# Editing a minibinder against a Selenomonadaceae O-methyltransferase

The target is an O-methyltransferase from Selenomonadaceae.

Target sequence: METLLKEMEEYAAVRHVPIINEQERSAFCRIVQDFCPHRILEIGTAIGYSALLLARCAADDACVTTLERSEERAEQAQKYIARSPYASCIKIHVGDAGKLLQQENIRAGAPYDLVFIDAAKGQYPDYFAKALPLLADHAVLLADNVLFRGYVRSEQKIPHRYRTMVNRLREYLCLAAETPGCHTDILENGDGLAVTRWDRTAEASTTERGRNHAEKA

Starting binder: MTAAEILAAFKALGDVFRVAFAKYDAGELSDREIYGVMAQAVPLYDALDEIPEDEAEEVERQFRFEFLTPEEKHNHFVQLDPYLDYEYLVNNQ

The two are predicted to dock like this:
């Protein structure tokens, strides 16, 4: 397994494929191990590096459903995954993640107790909204690169080429902080990992406490 | 470039994107080819940084809300950065 992961790291370095760096890998794997998920949804397979980490760090019976738009990347990921002990528990779906999240075969895999978002930053709010109804009653949602080189927190003018992406990431962080049932921490190593703990029972309790008796009027 | 010239260029690129992404979704373009098409937007965004901010924001508003359909507004900005930022588009061209 470690020899395969090192080969994938070398491939990613040569081909400029974004994967979790070594410092982020330790924190990411600890979070996944501590939650011990059984049904994982990943948005952004790339070459399958994080899919393999998810499978290794999860429960022994865990299933990983992973979404990738690029046929070329999905094909490479499948070749790597086939060389691992996790080939039977990782399933790649090719297509636009926003559309795939609404399809019955992905919804039939619900409820998911861990969701990992590591794809198009401009779609993070859409992925959040579409993933929420698919979550187990107690789940975790991880979103990578939420600070984007510090631009997300910067008060300086954002270059126009990054502006839509930065605005969408700011929207995501607001959703993750403010949605009832969500509690979010940001691990600030690298470009930021948002760790959102989801609790459907806290959502119901918070909503009921926020309502007052005047609503009956 | 003037604001009017930048807007016209964005509209022309929007037409190019409509054709290119249809081909990509049909499997008729490689990743490298679609990234090359997406990278054509970068000089237009850079041109927006060279004009007054209020004019630049108006160009983006007209393109996004008057030229693009609601579906294209969502999808086109996703496709301009579906995998990453400017550096990714340049490095994978």
């Amino acid at each position: 397994m470690e020899t395969l992961l090192k080969e994938m790291e070398e491939y990613a370095a040569v081909r400029h494929v974004p994967i979790i760096n070594e410092q982020e890998r330790s924190a990411f794997c600890r979070i996944v191990q501590d939650f011990c998920p059984h049904r994982i949804l990943e948005i952004g397979t790339a070459i399958g590096y994080s899919a393999l980490l998810l499978a290794r760090c999860a429960a022994d019976d865990a299933c990983v459903t992973t979404l990738e738009r690029s046929e070329e990347r999905a094909e490479q990921a499948q070749k790597y995954i086939a060389r691992s002990p996790y080939a039977s528990c990782i399933k790649i779906h090719v297509g636009d993640a926003g559309k795939l999240l609404q399809q019955e075969n992905i919804r039939a895999g619900a409820p998911y107790d861990l969701v990992f978002i590591d794809a198009a930053k401009g779609q993070y709010p859409d992925y959040f909204a579409k993933a929420l109804p698919l979550l187990a009653d107690h789940a975790v949602l991880l979103a990578d690169n939420v600070l984007f080189r510090g631009y997300v927190r910067s008060e300086q003018k954002i270059p126009h080429r990054y502006r839509t992406m930065v605005n969408r990431l700011r929207e995501y962080l607001c959703l993750a902080a403010e949605t009832p049932g969500c509690h979010t921490d940001i691990l600030e190593n690298g470009d930021g990992l948002a760790v959102t703990r989801w609790d459907r029972t806290a959502e119901a309790s918070t909503t009921e406490r926020g309502r007052n008796h005047a609503e009956k009027a | 470039m003037t604001a009017a010239e930048i807007l016209a260029a964005f509209k022309a690129l929007g037409d190019v994107f409509r054709v290119a992404f249809a081909k990509y979704d049909a499997g008729e373009l490689s990743d490298r080819e679609i990234y090359g098409v997406m990278a054509q937007a970068v000089p237009l965004y850079d041109a927006l940084d060279e004009i007054p901010e209020d004019e630049a924001e108006e160009v983006e508003r007209q393109f996004r809300f008057e030229f693009l359909t609601p579906e294209e507004k969502h999808n086109h900005f996703v496709q301009l950065d579906p995998y990453l930022d400017y550096e990714y588009l340049v490095n994978n061209q």

All structures and binding outcomes here are computer predictions, not measurements.

## Step 1: Y45F, L48I

Q: In binder helix 2, Y45 rests against target H160 and R161, and L48 against H160. Would Y45F and L48I hurt binding?

A: Yes, they are predicted to hurt badly, so the starting design remains the reference. Both replacements keep those contacts, but the binder shifts and its E53 loses a salt bridge to target R163. The fit may depend on exact side-chain shape.

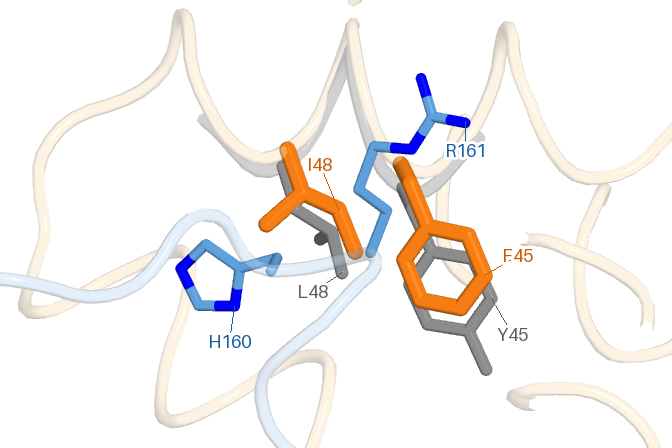
Y45F and L48I beside target H160 and R161, with old side chains gray, new ones orange and target residues blue. These views use one predicted model apiece and draw its polar contacts as dashes; the text follows the consensus of the predictions, so the two can differ.

## Step 2: Y24P, D31F, E87S

Q: Binder Y24 (helix 1) leans on target R69, D31 (helix 2) hydrogen-bonds to target S70 and E72's backbone, and E87 (helix 4) has no stable partner. Would these edits be a step backward?

A: Yes, predicted binding worsens. P24 and F31 lose their contacts, while S87 only grazes target R161. Proline may distort the helix, and phenylalanine's ring cannot replace aspartate's hydrogen bonding.

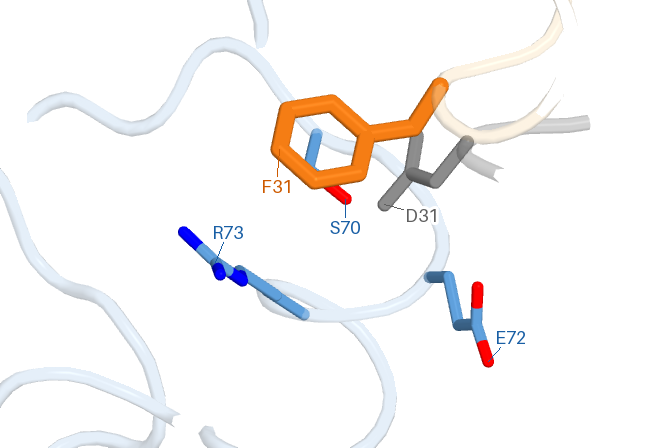
D31F beside target S70, E72 and R73.

## Step 3: F21I, A56L, R64E

Q: Binder F21 grazes target R69, while in helix 3, A56 sits against target H160 and R64 near the like-charged target R168. After these edits, how well does it bind?

A: Probably less well. I21 and L56 keep similar contacts and E64 finds no partner. A charge repulsion disappears, but bulkier leucine may be nudging the binder out of place.

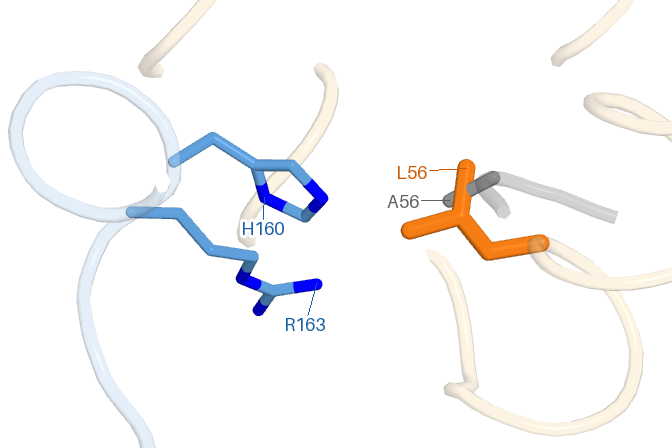
A56L beside target H160 and R163.

## Step 4: A56L, Y86Q

Q: Binder A56 meets target H160, and Y86 (helix 4) brushes target R161. Would this pair weaken the grip?

A: Yes, a large loss is predicted. L56 hardly reaches H160, Q86 loses contact, and binder H74 leaves target Q123 and D126. Position 56 may need a small residue, though A56L is not tested alone.

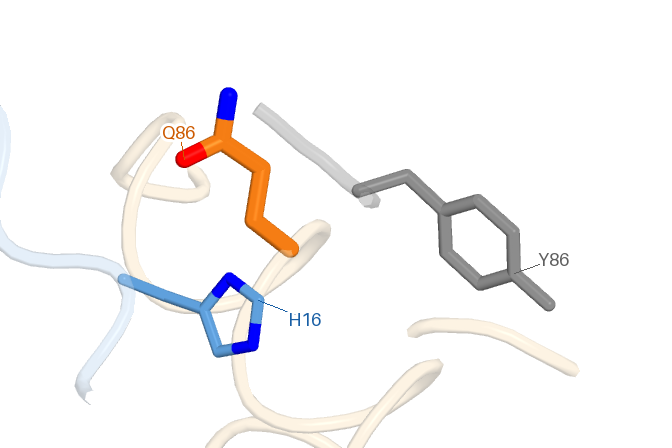
Y86Q near target H16, with the old binder overlaid on the new pose.

## Step 5: E57I, Y86L

Q: Binder E57 (helix 3) and Y86 only skim target R163 and R161, respectively. Would these hydrophobic replacements be a setback?

A: No, the prediction is more like standing still, and the reference stays. Both light contacts vanish, suggesting they contribute little.

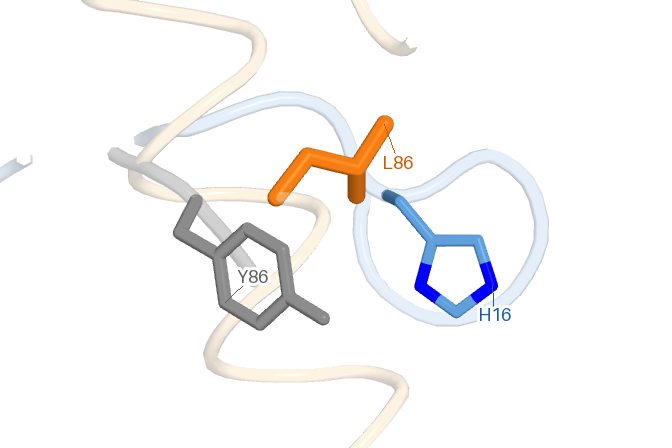
Y86L near target H16, with the old binder overlaid on the new pose.

## Step 6: D49E, Y83L, Y88A

Q: Binder D49 (helix 2) hydrogen-bonds to target H160's backbone. In helix 4, Y83 grazes target E68, S70 and R73, and Y88 hydrogen-bonds to R73. How does the edited binder fare?

A: Probably about as well as before, so the edits are dropped. E49 keeps the backbone bond and adds a salt bridge to target K157, while L83 and A88 leave R73. Gain and loss may cancel.

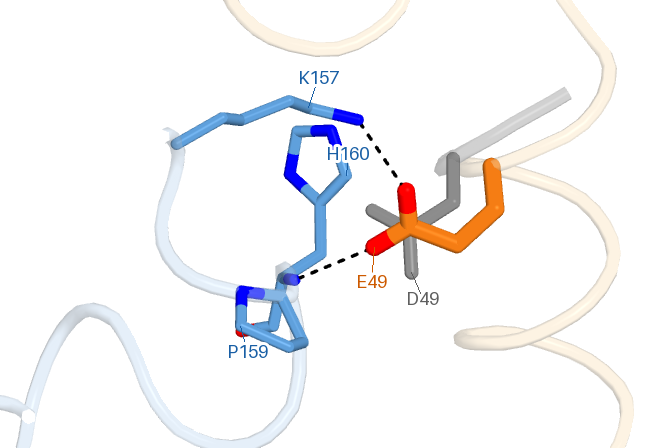
D49E beside target K157, P159 and H160.

## Step 7: D31E, V78D, L84Q

Q: Binder D31 holds target S70 and E72. In helix 4, V78 has no lasting contact and L84 lies against target P18. Would these edits hurt?

A: Yes, they are expected to. E31 and D78 form salt bridges with target R73 and R168, but D31's hydrogen bonds and the P18 contact disappear. Glutamate may be too long to bond as D31 does.

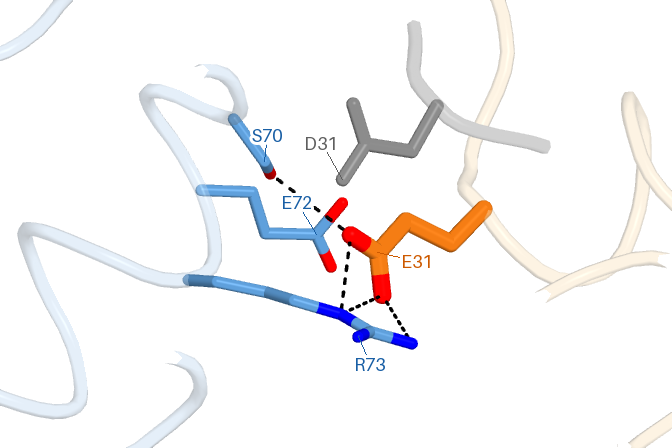
D31E beside target S70, E72 and R73.

## Step 8: D81E, Y83F, L84D

Q: In binder helix 4, D81 skims the target around K121, Y83 skims it around S70, and L84 meets target P18. Would these edits lose ground?

A: No, predicted binding holds level, and the reference stays. All three positions lose contact, but binder D85 gains a salt bridge to target R73, which may compensate.

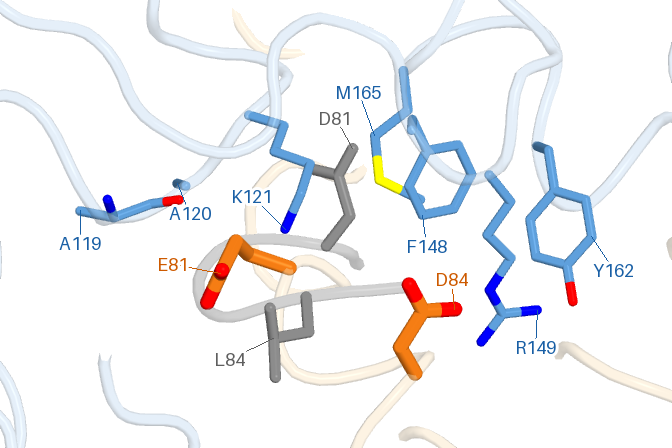
D81E and L84D near target A120, K121, R149, Y162 and M165.

## Step 9: F21D, D31N, L84M

Q: Binder F21 brushes target R69, D31 bonds to target S70 and E72, and L84 touches target P18. How well does it bind with these replaced?

A: Probably less well. D21 and M84 lose contact, and N31 bonds to R69's backbone instead. Asparagine matches aspartate's size, but its neutral amide may favor a less useful arrangement.

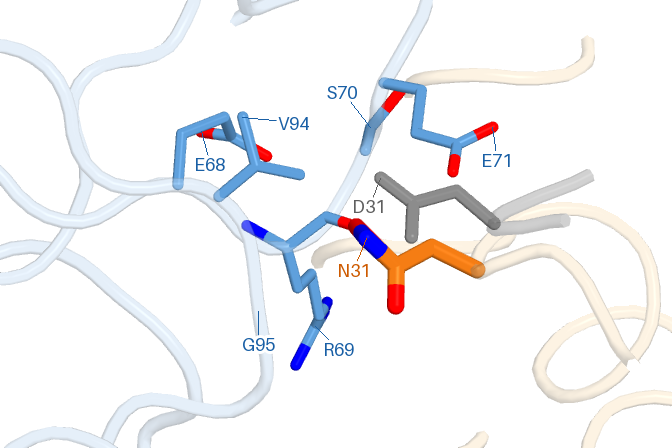
D31N near target E68, R69 and S70, with the old binder overlaid on the new pose.

## Step 10: Q79E, E87G

Q: Neither Q79 nor E87, in binder helix 4, touches the target consistently. Would these edits do harm?

A: No, likely no real effect, and neither is kept. G87 stays unengaged, while E79 forms a salt bridge with target R69. The contacts do not explain why this brings no gain.

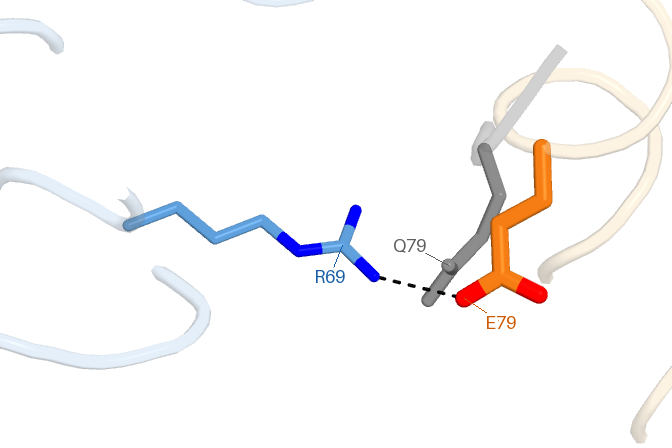
Q79E beside target R69.

## Step 11: V42I, E53Q, N92Q

Q: Binder E53 (helix 3) forms salt bridges with target K157 and R163 and hydrogen-bonds to H160. Binder V42 grazes target R161, and N92 target R15 and H16. Would these conservative edits be a step backward?

A: Yes, modelled binding worsens. I42 still grazes R161, but Q53 and Q92 lose contact. The missing negative charge at 53 is the likeliest cause, though it is not isolated.

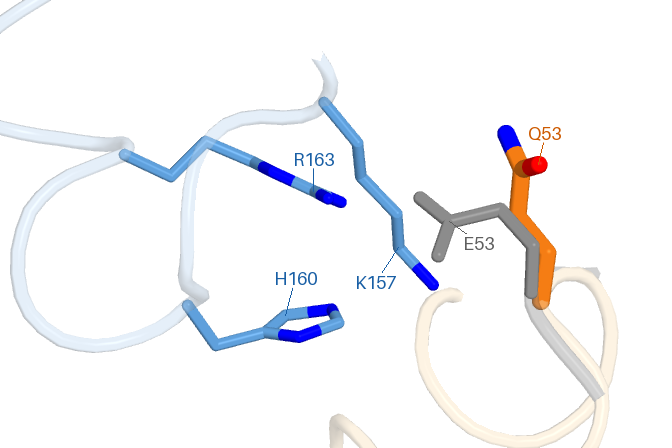
E53Q beside target K157, H160 and R163.

## Step 12: Y24P, D49Q, L84R

Q: Binder Y24, D49 and L84 rest against target R69, H160 and P18, respectively. After these edits, how well does it hold on?

A: Probably far less well. Q49 retains only the bond to H160's backbone, R84 skims target P18 and A119, and binder P24 and D25 lose their contacts with R69. As in step 2, proline may disturb helix 1.

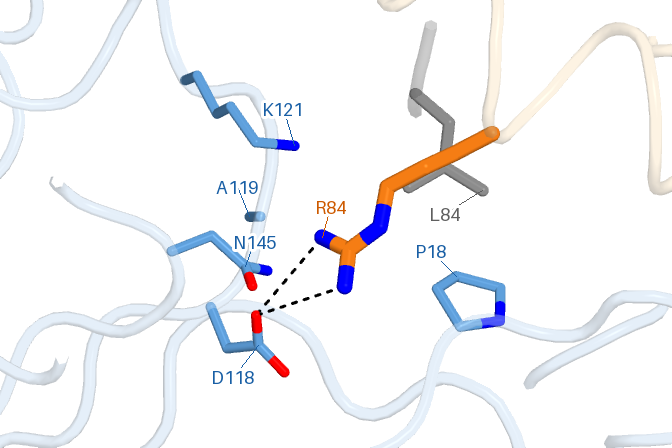
L84R near target P18, A119 and K121, with the old binder overlaid on the new pose.

## Step 13: D31E, Y45R

Q: Binder D31 bonds to target S70 and E72, and Y45 lies against target H160 and R161. Would this pair hurt?

A: Yes, it is predicted to hurt greatly. E31 touches S70 without hydrogen bonds. R45 keeps its neighbors, but a positive charge probably suits this basic patch poorly.

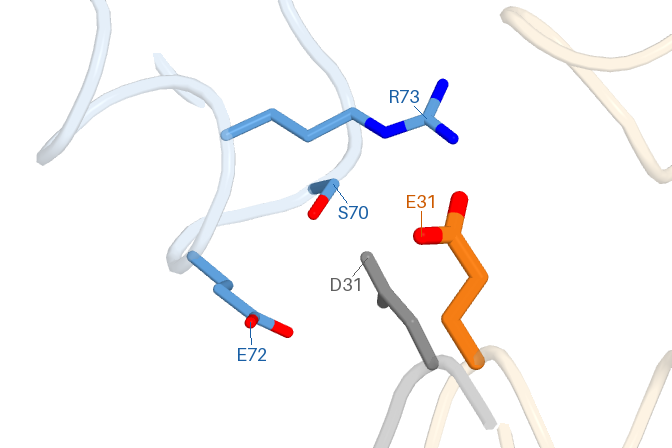
D31E beside target S70, E72 and R73.

## Step 14: R32E, E60K

Q: Binder R32 (helix 2) has no stable partner, and E60 (helix 3) just reaches target H160. Would reversing both charges be a setback?

A: No, it is a predicted step forward, and this becomes the reference. K60 presses against H160 and hydrogen-bonds to it, despite nearby target R163. E32 has no direct partner, but the binder shifts and its Y35 bonds to target R73. Either edit could drive the gain.

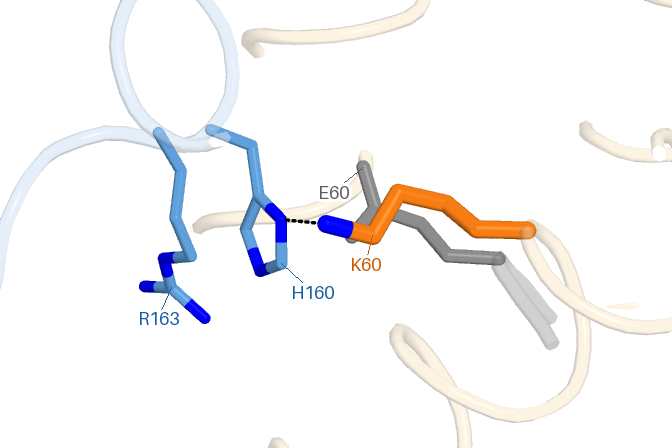
E60K beside target H160 and R163.

## Step 15: Q79L, P82D, L84H

Q: In the new reference's helix 4, Q79 grazes target Q123 and P82 has no partner. Binder L84 now touches target Y162 and M165, with a backbone hydrogen bond to R149. How well does the edited version bind?

A: Probably better, and it becomes the reference. H84 keeps the R149 bond, adds one to target R161's backbone and nestles against R161 and Y162. L79 grazes target R69, D82 has no partner, and binder H74 gains a bond to target D96. Histidine's polar ring may help, as may removing a helical proline.

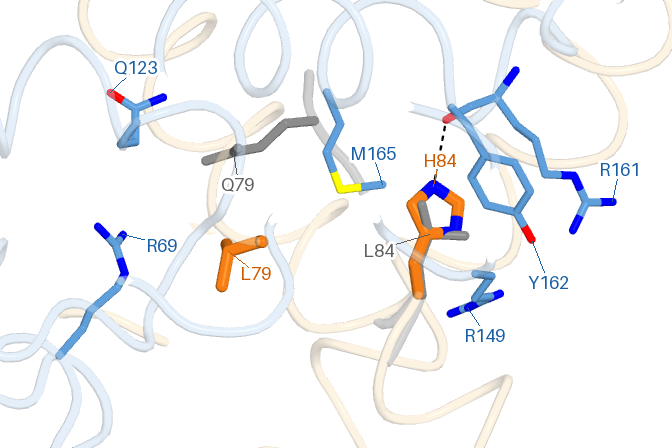
L84H and Q79L near target R69, Q123, R149, R161, Y162 and M165.

## Step 16: E53H, H74E, E87Y

Q: Binder E53 pairs with target K157 and R163, H74 bonds to target D96, and E87 now pairs with target R161. Would these edits hurt?

A: Yes, a steep drop is predicted. H53 only hydrogen-bonds to R163, while E74 and Y87 merely brush target Q123 and R161. The lost salt bridges probably matter, and D96 may repel E74.

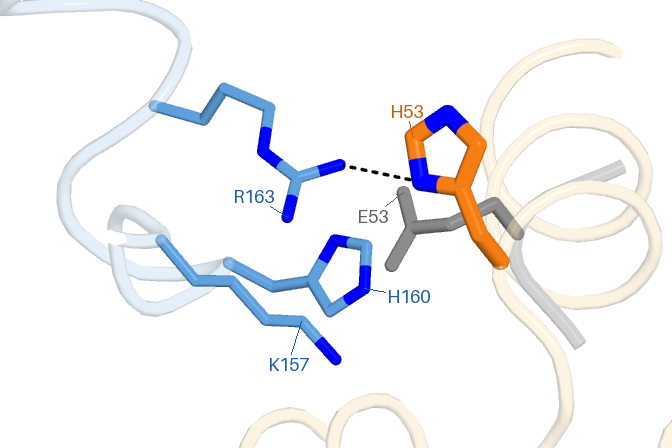
E53H beside target K157, H160 and R163.

## The final design

The best design comes from step 15. It carries R32E, E60K, Q79L, P82D and L84H, and is predicted to bind far better than the start.

Final binder: MTAAEILAAFKALGDVFRVAFAKYDAGELSDEEIYGVMAQAVPLYDALDEIPEDEAEEVKRQFRFEFLTPEEKHNHFVLLDDYHDYEYLVNNQ

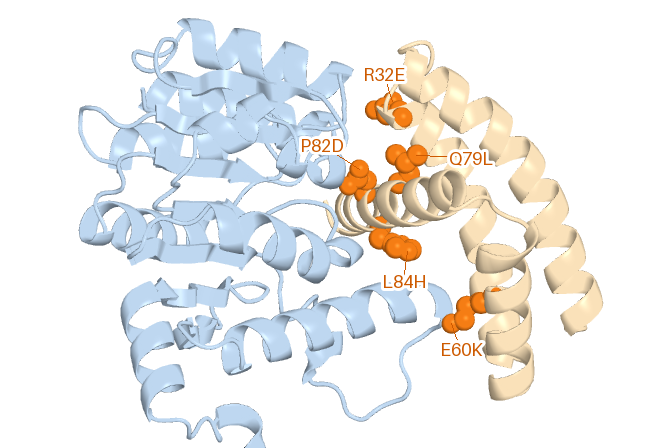
The final complex, with the target pale blue, the binder pale orange and changed side chains as orange spheres.

## What this target wants

The predictions favor acidic binder residues facing the target's basic patches: E53 at K157 and R163, D46 and E87 at R161, D81 and D85 at K121, and D25 at R69. Around target H160, they favor binder Y45, L48, an acid at 49, a small A56 and hydrogen-bonding K60. The binder's short D31 suits target S70 and E72, its H74 bonds to target D96, and its H84 fits target R161 and Y162.

The predictions argue against proline at binder position 24, leucine at 56, and replacing D31, Y45 or E53, although each of those edits comes with others. An extra salt bridge does not by itself ensure better predicted binding.